The antibody Fv described here covered a mixed surface on an integron-associated effector binding protein domain-containing protein from Paenibacillus. Its heavy chain lay against an acidic loop, while its light chain spanned a largely nonpolar strand and the neighbouring loop and helices. All structures and binding outcomes were computed, and none was measured experimentally.

Target sequence: MFKVFQVGEESEFIVAATSEEAVDDHWERIGGNDYYETKDAVPVLPINLDAKAKFEQEDGSYKEQSFRDFIGNDFVYQGPQVICWQE

Starting design: VH: QVQLQQSGAELVRPGTSVKMSCKAAGYFSKFSYLGWIKQRPGHGLEWIGDILPSTGKTNYNEKFKVKATLTADTSSVTAYMQLSSLTSEDSAIYYCTRTLQLRIDYWGQGTLVTVSA VL: DIVMTQSPSSLAMSVGQKVTLSCKSSQSVYVELYDGYNVAWYQQKPGQSPKMLVYFATFRASGVPDRFIGSGSGTDFTLTISSVQAEDLADYFCQQGAKLPPTFGAGTKLELK

The two are predicted to dock like this:
Amino acid sequence: MFKVFQVGEESEFIVAATSEEAVDDHWERIGGNDYYETKDAVPVLPINLDAKAKFEQEDGSYKEQSFRDFIGNDFVYQGPQVICWQE
Amino acid sequence: QVQLQQSGAELVRPGTSVKMSCKAAGYFSKFSYLGWIKQRPGHGLEWIGDILPSTGKTNYNEKFKVKATLTADTSSVTAYMQLSSLTSEDSAIYYCTRTLQLRIDYWGQGTLVTVSA
Amino acid sequence: DIVMTQSPSSLAMSVGQKVTLSCKSSQSVYVELYDGYNVAWYQQKPGQSPKMLVYFATFRASGVPDRFIGSGSGTDFTLTISSVQAEDLADYFCQQGAKLPPTFGAGTKLELK
């Protein structure tokens, strides 16, 4: 179905079917060759959906939850997209 | 492509200090640390510490906390390392590095420090 | 500090042979966020700076030939060179980045017969 990948030096978290699709999505949005010699140079790591992280809420507070819970059970995958960033 | 350009070799006397530099060229995320690694023949590689140039935040290996002082210039993305109270054990090649999640994806050319009586 | 133990300390091989280098950590190098092991492998050719070959145990760095294969889990990690080439003459270091301070193995010197 889909996975989550941490992509690039800007640390985007992207839902995608494969790491290649996540990298392609990142590459197209950042202007690729301006930052990396080739797509192979783009750092990418798959994310454990059950890992806990602190996600910023609308009121500025942080909630510790999994990426799975953050995405939610009603999420409909329709191709690669950024779901959050690491700041 | 990231390039790390380090300052030239140093020949110094024991008991003195030396300050070396590392200038980053190319794209650097505001989350990217510039780090320092010591290499001596027969002693392998030792992580000294790193600095986040955007904020000046430092992390030190406790072993080097007194020996090394890390600073940075955010406008030019330049890191500096000063080594104090030099002894022969400080004779080494010192690499500037870029780290991402505590792995090193770029290395500078190294700065040779020779401490000689 | 996490101790990284490499073996062998040196190895002589002929071009085309398969080489397996070992690295063992004294503690877990598992990182829950990635469900993976933060172990990197570096190549240092004579007179040159190190270059990253593998990160997070199994991911090949950009521009690294397919013959370099990282593997392992738990505390036991390997770097395999499936068919050694003449340009692979170098020192090879493993490194953990799971816990501060990052630490390196003592290295394996690869020589060609």

Numbering runs sequentially along each chain. Binder residues are marked heavy or light.

## Variant 1: heavy 29, light 33 and 35

Glutamine in place of heavy Ser29 accompanied aspartate for light Leu33 and tyrosine for light Asp35. The originals had touched target Glu9, Ile47 and Phe67, and Asn48, respectively. With these changes, the modelled complex seemed more loosely bound. No reliable pose emerged, although a charge among nonpolar side chains made light Asp33 a plausible liability.

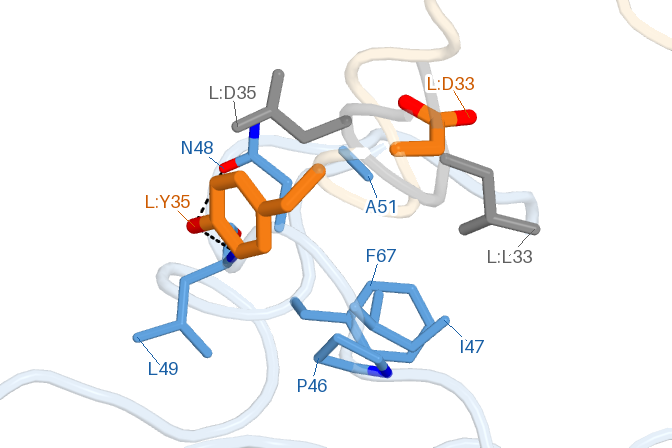
Light Leu33 to aspartate and Asp35 to tyrosine near target Ile47, Asn48 and Phe67, with old side chains gray, new ones orange and target residues blue. Each close-up shows one of several predicted models, with close polar atoms joined by dashes; the text counts only contacts that most of the models share.

## Variant 2: light 62

Glycine replaced light Ser62, which had rested against target Asp40 and Ala41. The variant was predicted to associate more readily and became the working design. Light Gly62 and Gly63 formed backbone hydrogen bonds to target Asp40, while light Tyr55 and heavy Gln1 bonded to the backbones of target Val44 and Tyr35. Removing the side chain probably allowed a closer approach.

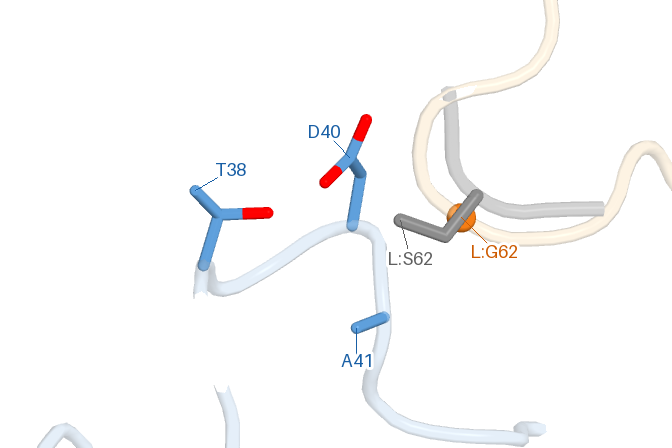
Light Ser62 to glycine beside target Asp40 and Ala41.

## Variant 3: heavy 27 and 101, light 34

Methionine replaced heavy Tyr27, which had contacted target Glu9 and Tyr35, and valine replaced heavy Gln101, which had grazed target Gln6 and Leu45. Phenylalanine replaced light Tyr34, a hydrogen-bond partner of target Gln6. The predicted hold loosened. The placement was uncertain, and the missing hydroxyl at light 34 was only one possible cause.

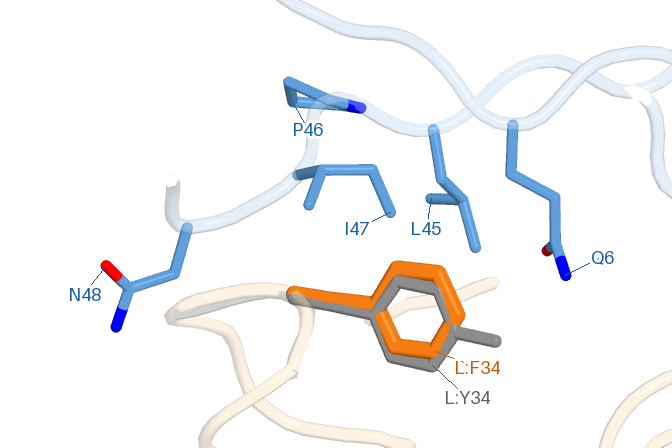
Light Tyr34 to phenylalanine near target Gln6, Leu45 and Ile47.

## Variant 4: heavy 27 and 100, light 35

Serine in place of heavy Tyr27 came with lysine for heavy Leu100 and threonine for light Asp35. These had met target Glu9 and Tyr35, Glu9 and Pro43, and Asn48, respectively. Modelling indicated a large regression from the working design. No dependable pose remained, perhaps because aromatic and aliphatic packing were removed together.

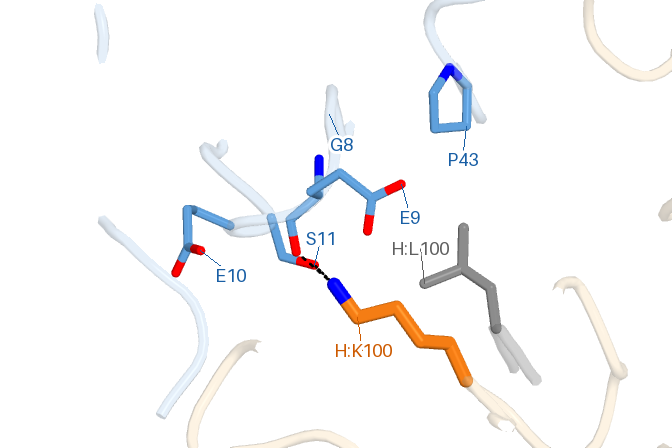
Heavy Leu100 to lysine near target Glu9 and Pro43.

## Variant 5: heavy 103, light 30 and 55

Isoleucine replaced heavy Arg103 and threonine replaced light Tyr30, both marginal contacts. Tryptophan replaced light Tyr55, a framework residue lying against target Leu45 and bonded to the Val44 backbone. The modelled complex seemed far more loosely bound. Its geometry was unresolved, though the bulky indole may have crowded the strand.

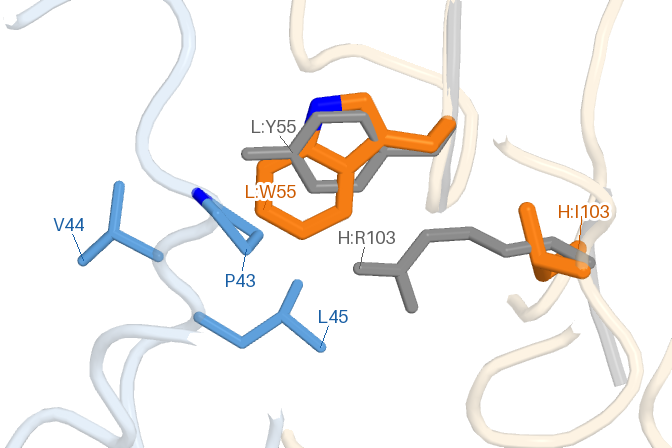
Light Tyr55 to tryptophan and heavy Arg103 to isoleucine, overlaid on the earlier design's pose near target Pro43, Val44 and Leu45.

## Variant 6: light 58

Phenylalanine replaced light Thr58, which had no persistent contact with the target. The variant was expected to associate about as readily as the working design and was not kept. The ring likewise found no partner, apparently lying outside the interface.

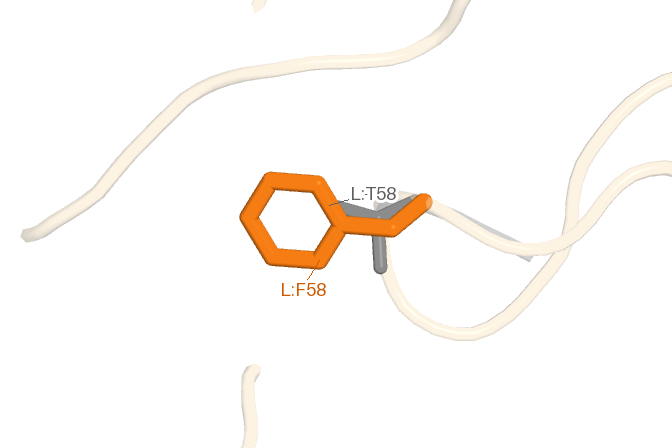
Light Thr58 to phenylalanine, with no target residue near enough to draw.

## Variant 7: light 59

Tyrosine replaced light Phe59, which had covered target Leu45 and Pro46. The computed hold was essentially unchanged, so phenylalanine stayed. Tyrosine kept both contacts, suggesting that the shared ring did the work, while heavy Tyr27 lost its packing against target Glu9.

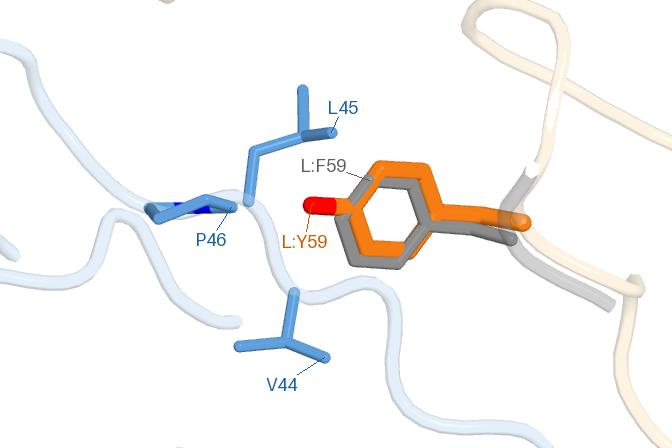
Light Phe59 to tyrosine beside target Leu45 and Pro46.

## Variant 8: light 33

Phenylalanine replaced light Leu33 in CDR-L1, where it had contacted target Ile47 and Phe67 and paired backbones with Asn48. The prediction was a large improvement, and the change was carried forward. The ring preserved these contacts and probably filled the nonpolar site more completely. Elsewhere, heavy Tyr27, Ser29 and Phe31 gained contacts with target Glu10, Glu9 and Gln86, respectively, while heavy Leu100 left target Pro43.

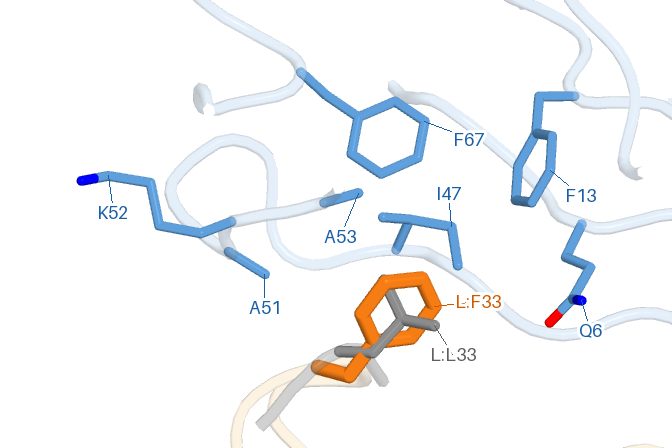
Light Leu33 to phenylalanine among target Phe13, Ile47, Ala51 and Phe67.

## Variant 9: heavy 29 and 32, light 55

Isoleucine replaced both heavy Ser29, hydrogen-bonded to the target Glu9 backbone, and heavy Ser32, which had brushed that residue. Tryptophan replaced light Tyr55 beside target Val44 and Leu45. The modelled complex seemed much more loosely bound. With no credible pose, crowding by tryptophan could not be distinguished from the loss of small polar residues at the acidic loop.

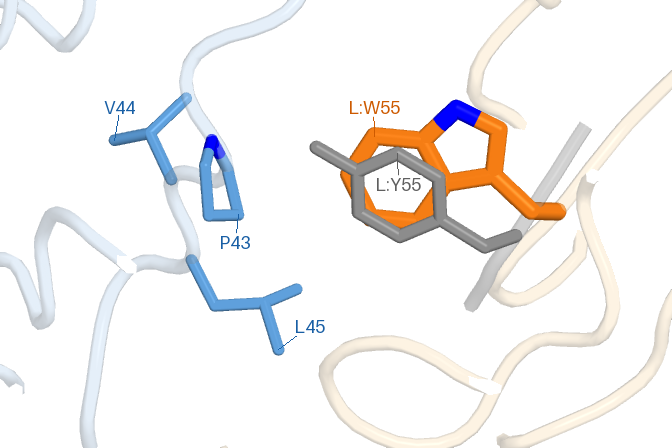
Light Tyr55 to tryptophan near target Pro43, Val44 and Leu45.

## Variant 10: light 32

Aspartate replaced light Glu32, whose backbone had bonded to target Asn48. The variant was predicted to associate about as readily and was set aside. It kept that bond and added another to the same residue, suggesting that the side chain mattered little here.

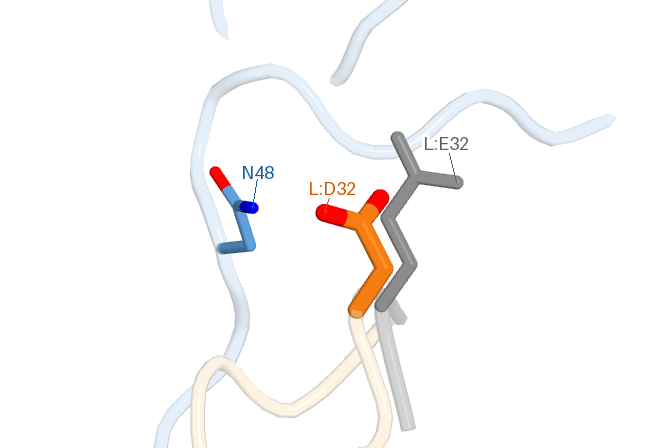
Light Glu32 to aspartate beside target Asn48.

## Variant 11: light 34

Lysine replaced light Tyr34, which had bonded to target Gln6 and lain across Leu45 and Ile47. The predicted hold became far looser. No trustworthy pose was found, probably because a flexible, charged chain could not reproduce tyrosine's combination of flat packing and hydrogen bonding.

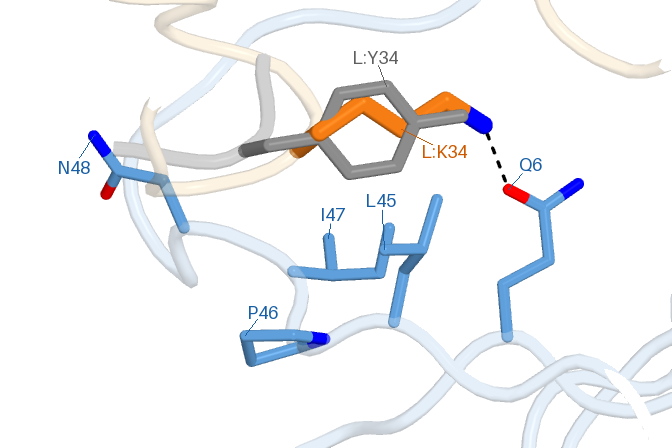
Light Tyr34 to lysine near target Gln6, Leu45 and Ile47.

## Variant 12: heavy 31 and 55, light 55

Glutamate replaced heavy Phe31, which had touched target Glu10, Gln86 and Glu87. Asparagine replaced heavy Thr55, which had no steady contact, and histidine replaced light Tyr55 beside target Val44 and Leu45. Modelling indicated an improvement, and all three entered the working design.

Heavy Glu31 bonded to target Ser11 despite the like charge of nearby target Glu10. Light His55 only skimmed the strand, and heavy Asn55 stayed clear. Light Phe33 reached target Phe13, and heavy Leu100 regained target Pro43. The complex may have settled more snugly, but no single change could be credited.

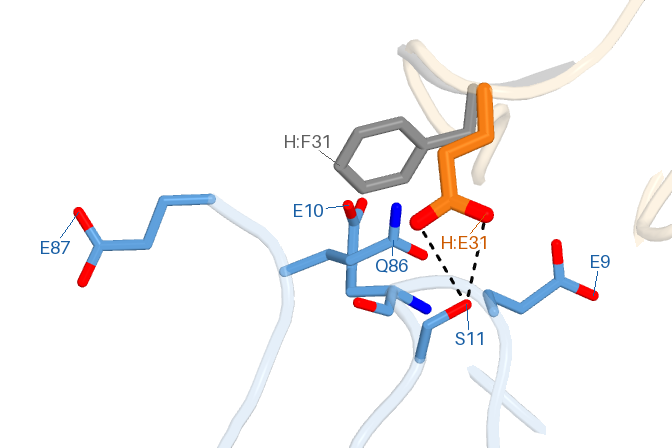
Heavy Phe31 to glutamate near target Glu10, Ser11, Gln86 and Glu87.

## Variant 13: heavy 101

Asparagine replaced heavy Gln101 in CDR-H3, which now touched target Gln6 and bonded to Ser11 and the Gly8 backbone. The modelled complex seemed about as tightly bound, and glutamine was retained. The shorter amide bonded to target Gln6 instead, perhaps offsetting the lost bonds and the contacts shed by heavy Glu31 and Leu100.

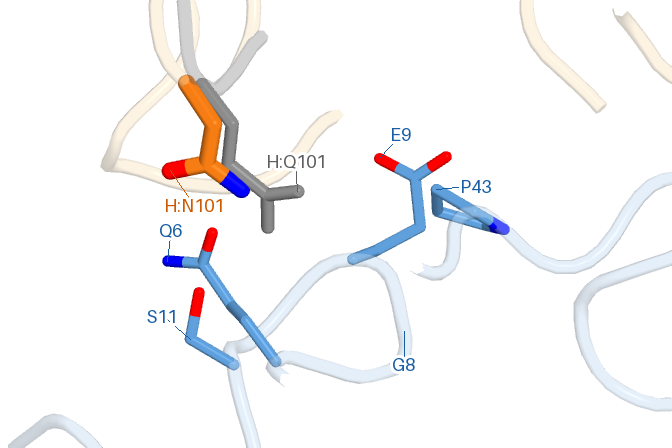
Heavy Gln101 to asparagine near target Gln6, Gly8 and Ser11.

## Variant 14: light 56

Methionine replaced light Phe56, which had leaned on target Leu45. The variant was expected to associate about as readily and was not adopted. Methionine maintained that contact, suggesting that a ring was unnecessary, although heavy Leu100 lost target Pro43.

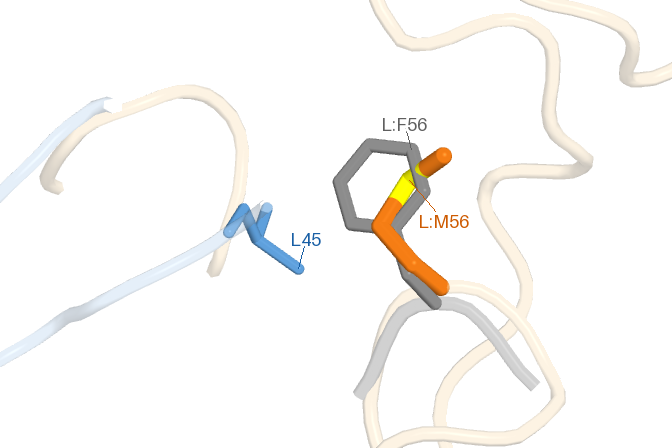
Light Phe56 to methionine beside target Leu45.

## Variant 15: heavy 31, light 56 and 59

Isoleucine in place of heavy Glu31, the partner of target Ser11, came with tyrosine for light Phe56 and glutamate for light Phe59. Both rings had covered target Leu45, and the latter also Pro46. The computed hold was much looser. Both light residues still touched target Leu45, but the Pro46 contact disappeared, as did hydrogen bonds from heavy 31 to target Ser11 and heavy Gln101 to target Gly8. These losses, with a charge against a nonpolar strand, may jointly have been responsible.

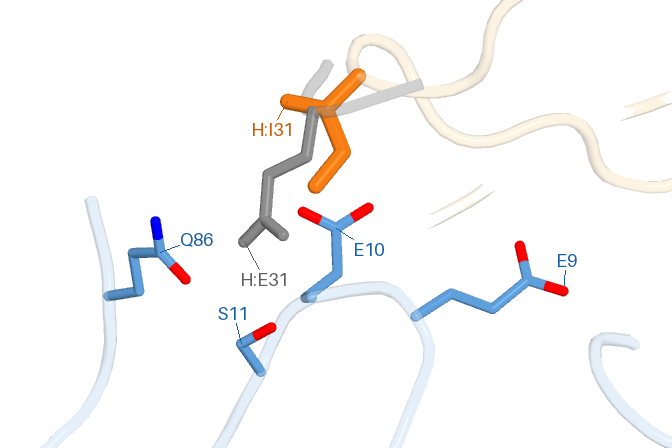
Heavy Glu31 to isoleucine near target Glu9, Glu10 and Ser11.

## The resulting interface

Variant 12 was the best design overall, with a confidently modelled interface and far stronger predicted binding than the start. It carried light Phe33, His55 and Gly62, and heavy Glu31 and Asn55.

Final design: VH: QVQLQQSGAELVRPGTSVKMSCKAAGYFSKESYLGWIKQRPGHGLEWIGDILPSNGKTNYNEKFKVKATLTADTSSVTAYMQLSSLTSEDSAIYYCTRTLQLRIDYWGQGTLVTVSA VL: DIVMTQSPSSLAMSVGQKVTLSCKSSQSVYVEFYDGYNVAWYQQKPGQSPKMLVHFATFRAGGVPDRFIGSGSGTDFTLTISSVQAEDLADYFCQQGAKLPPTFGAGTKLELK

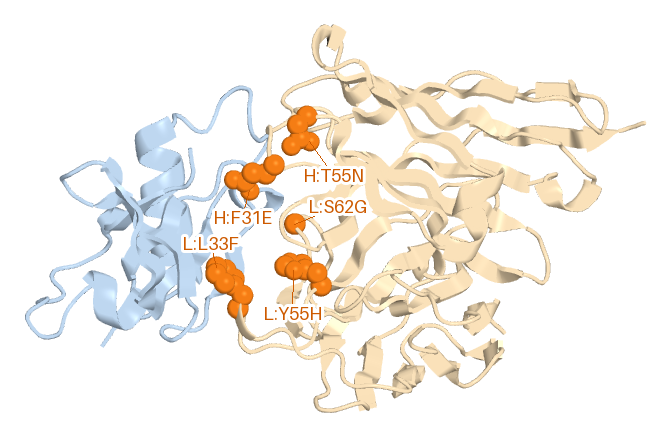
The final complex, with the target pale blue, the binder pale orange and side chains differing from the start as orange spheres.

The predictions favored phenylalanine at light 33, against target Phe13, Ile47, Ala51 and Phe67, and tyrosine at light 34, bridging target Gln6 and the strand. They also favored uncharged packing from light 56 and 59 over target Leu45 and Pro46, and glycine at light 62 near target Asp40. At the acidic loop, the preferred design retained the salt bridge from heavy Arg98 to target Glu9, packing from heavy Tyr27 and Leu100, and hydrogen-bonding side chains at heavy 29, 31 and 101.

The clearest thing to avoid was lysine at light 34. Tryptophan at light 55, acidic residues at light 33 or 59, and replacement of heavy Tyr27 were also disfavored in the predictions, though each was seen only alongside other changes.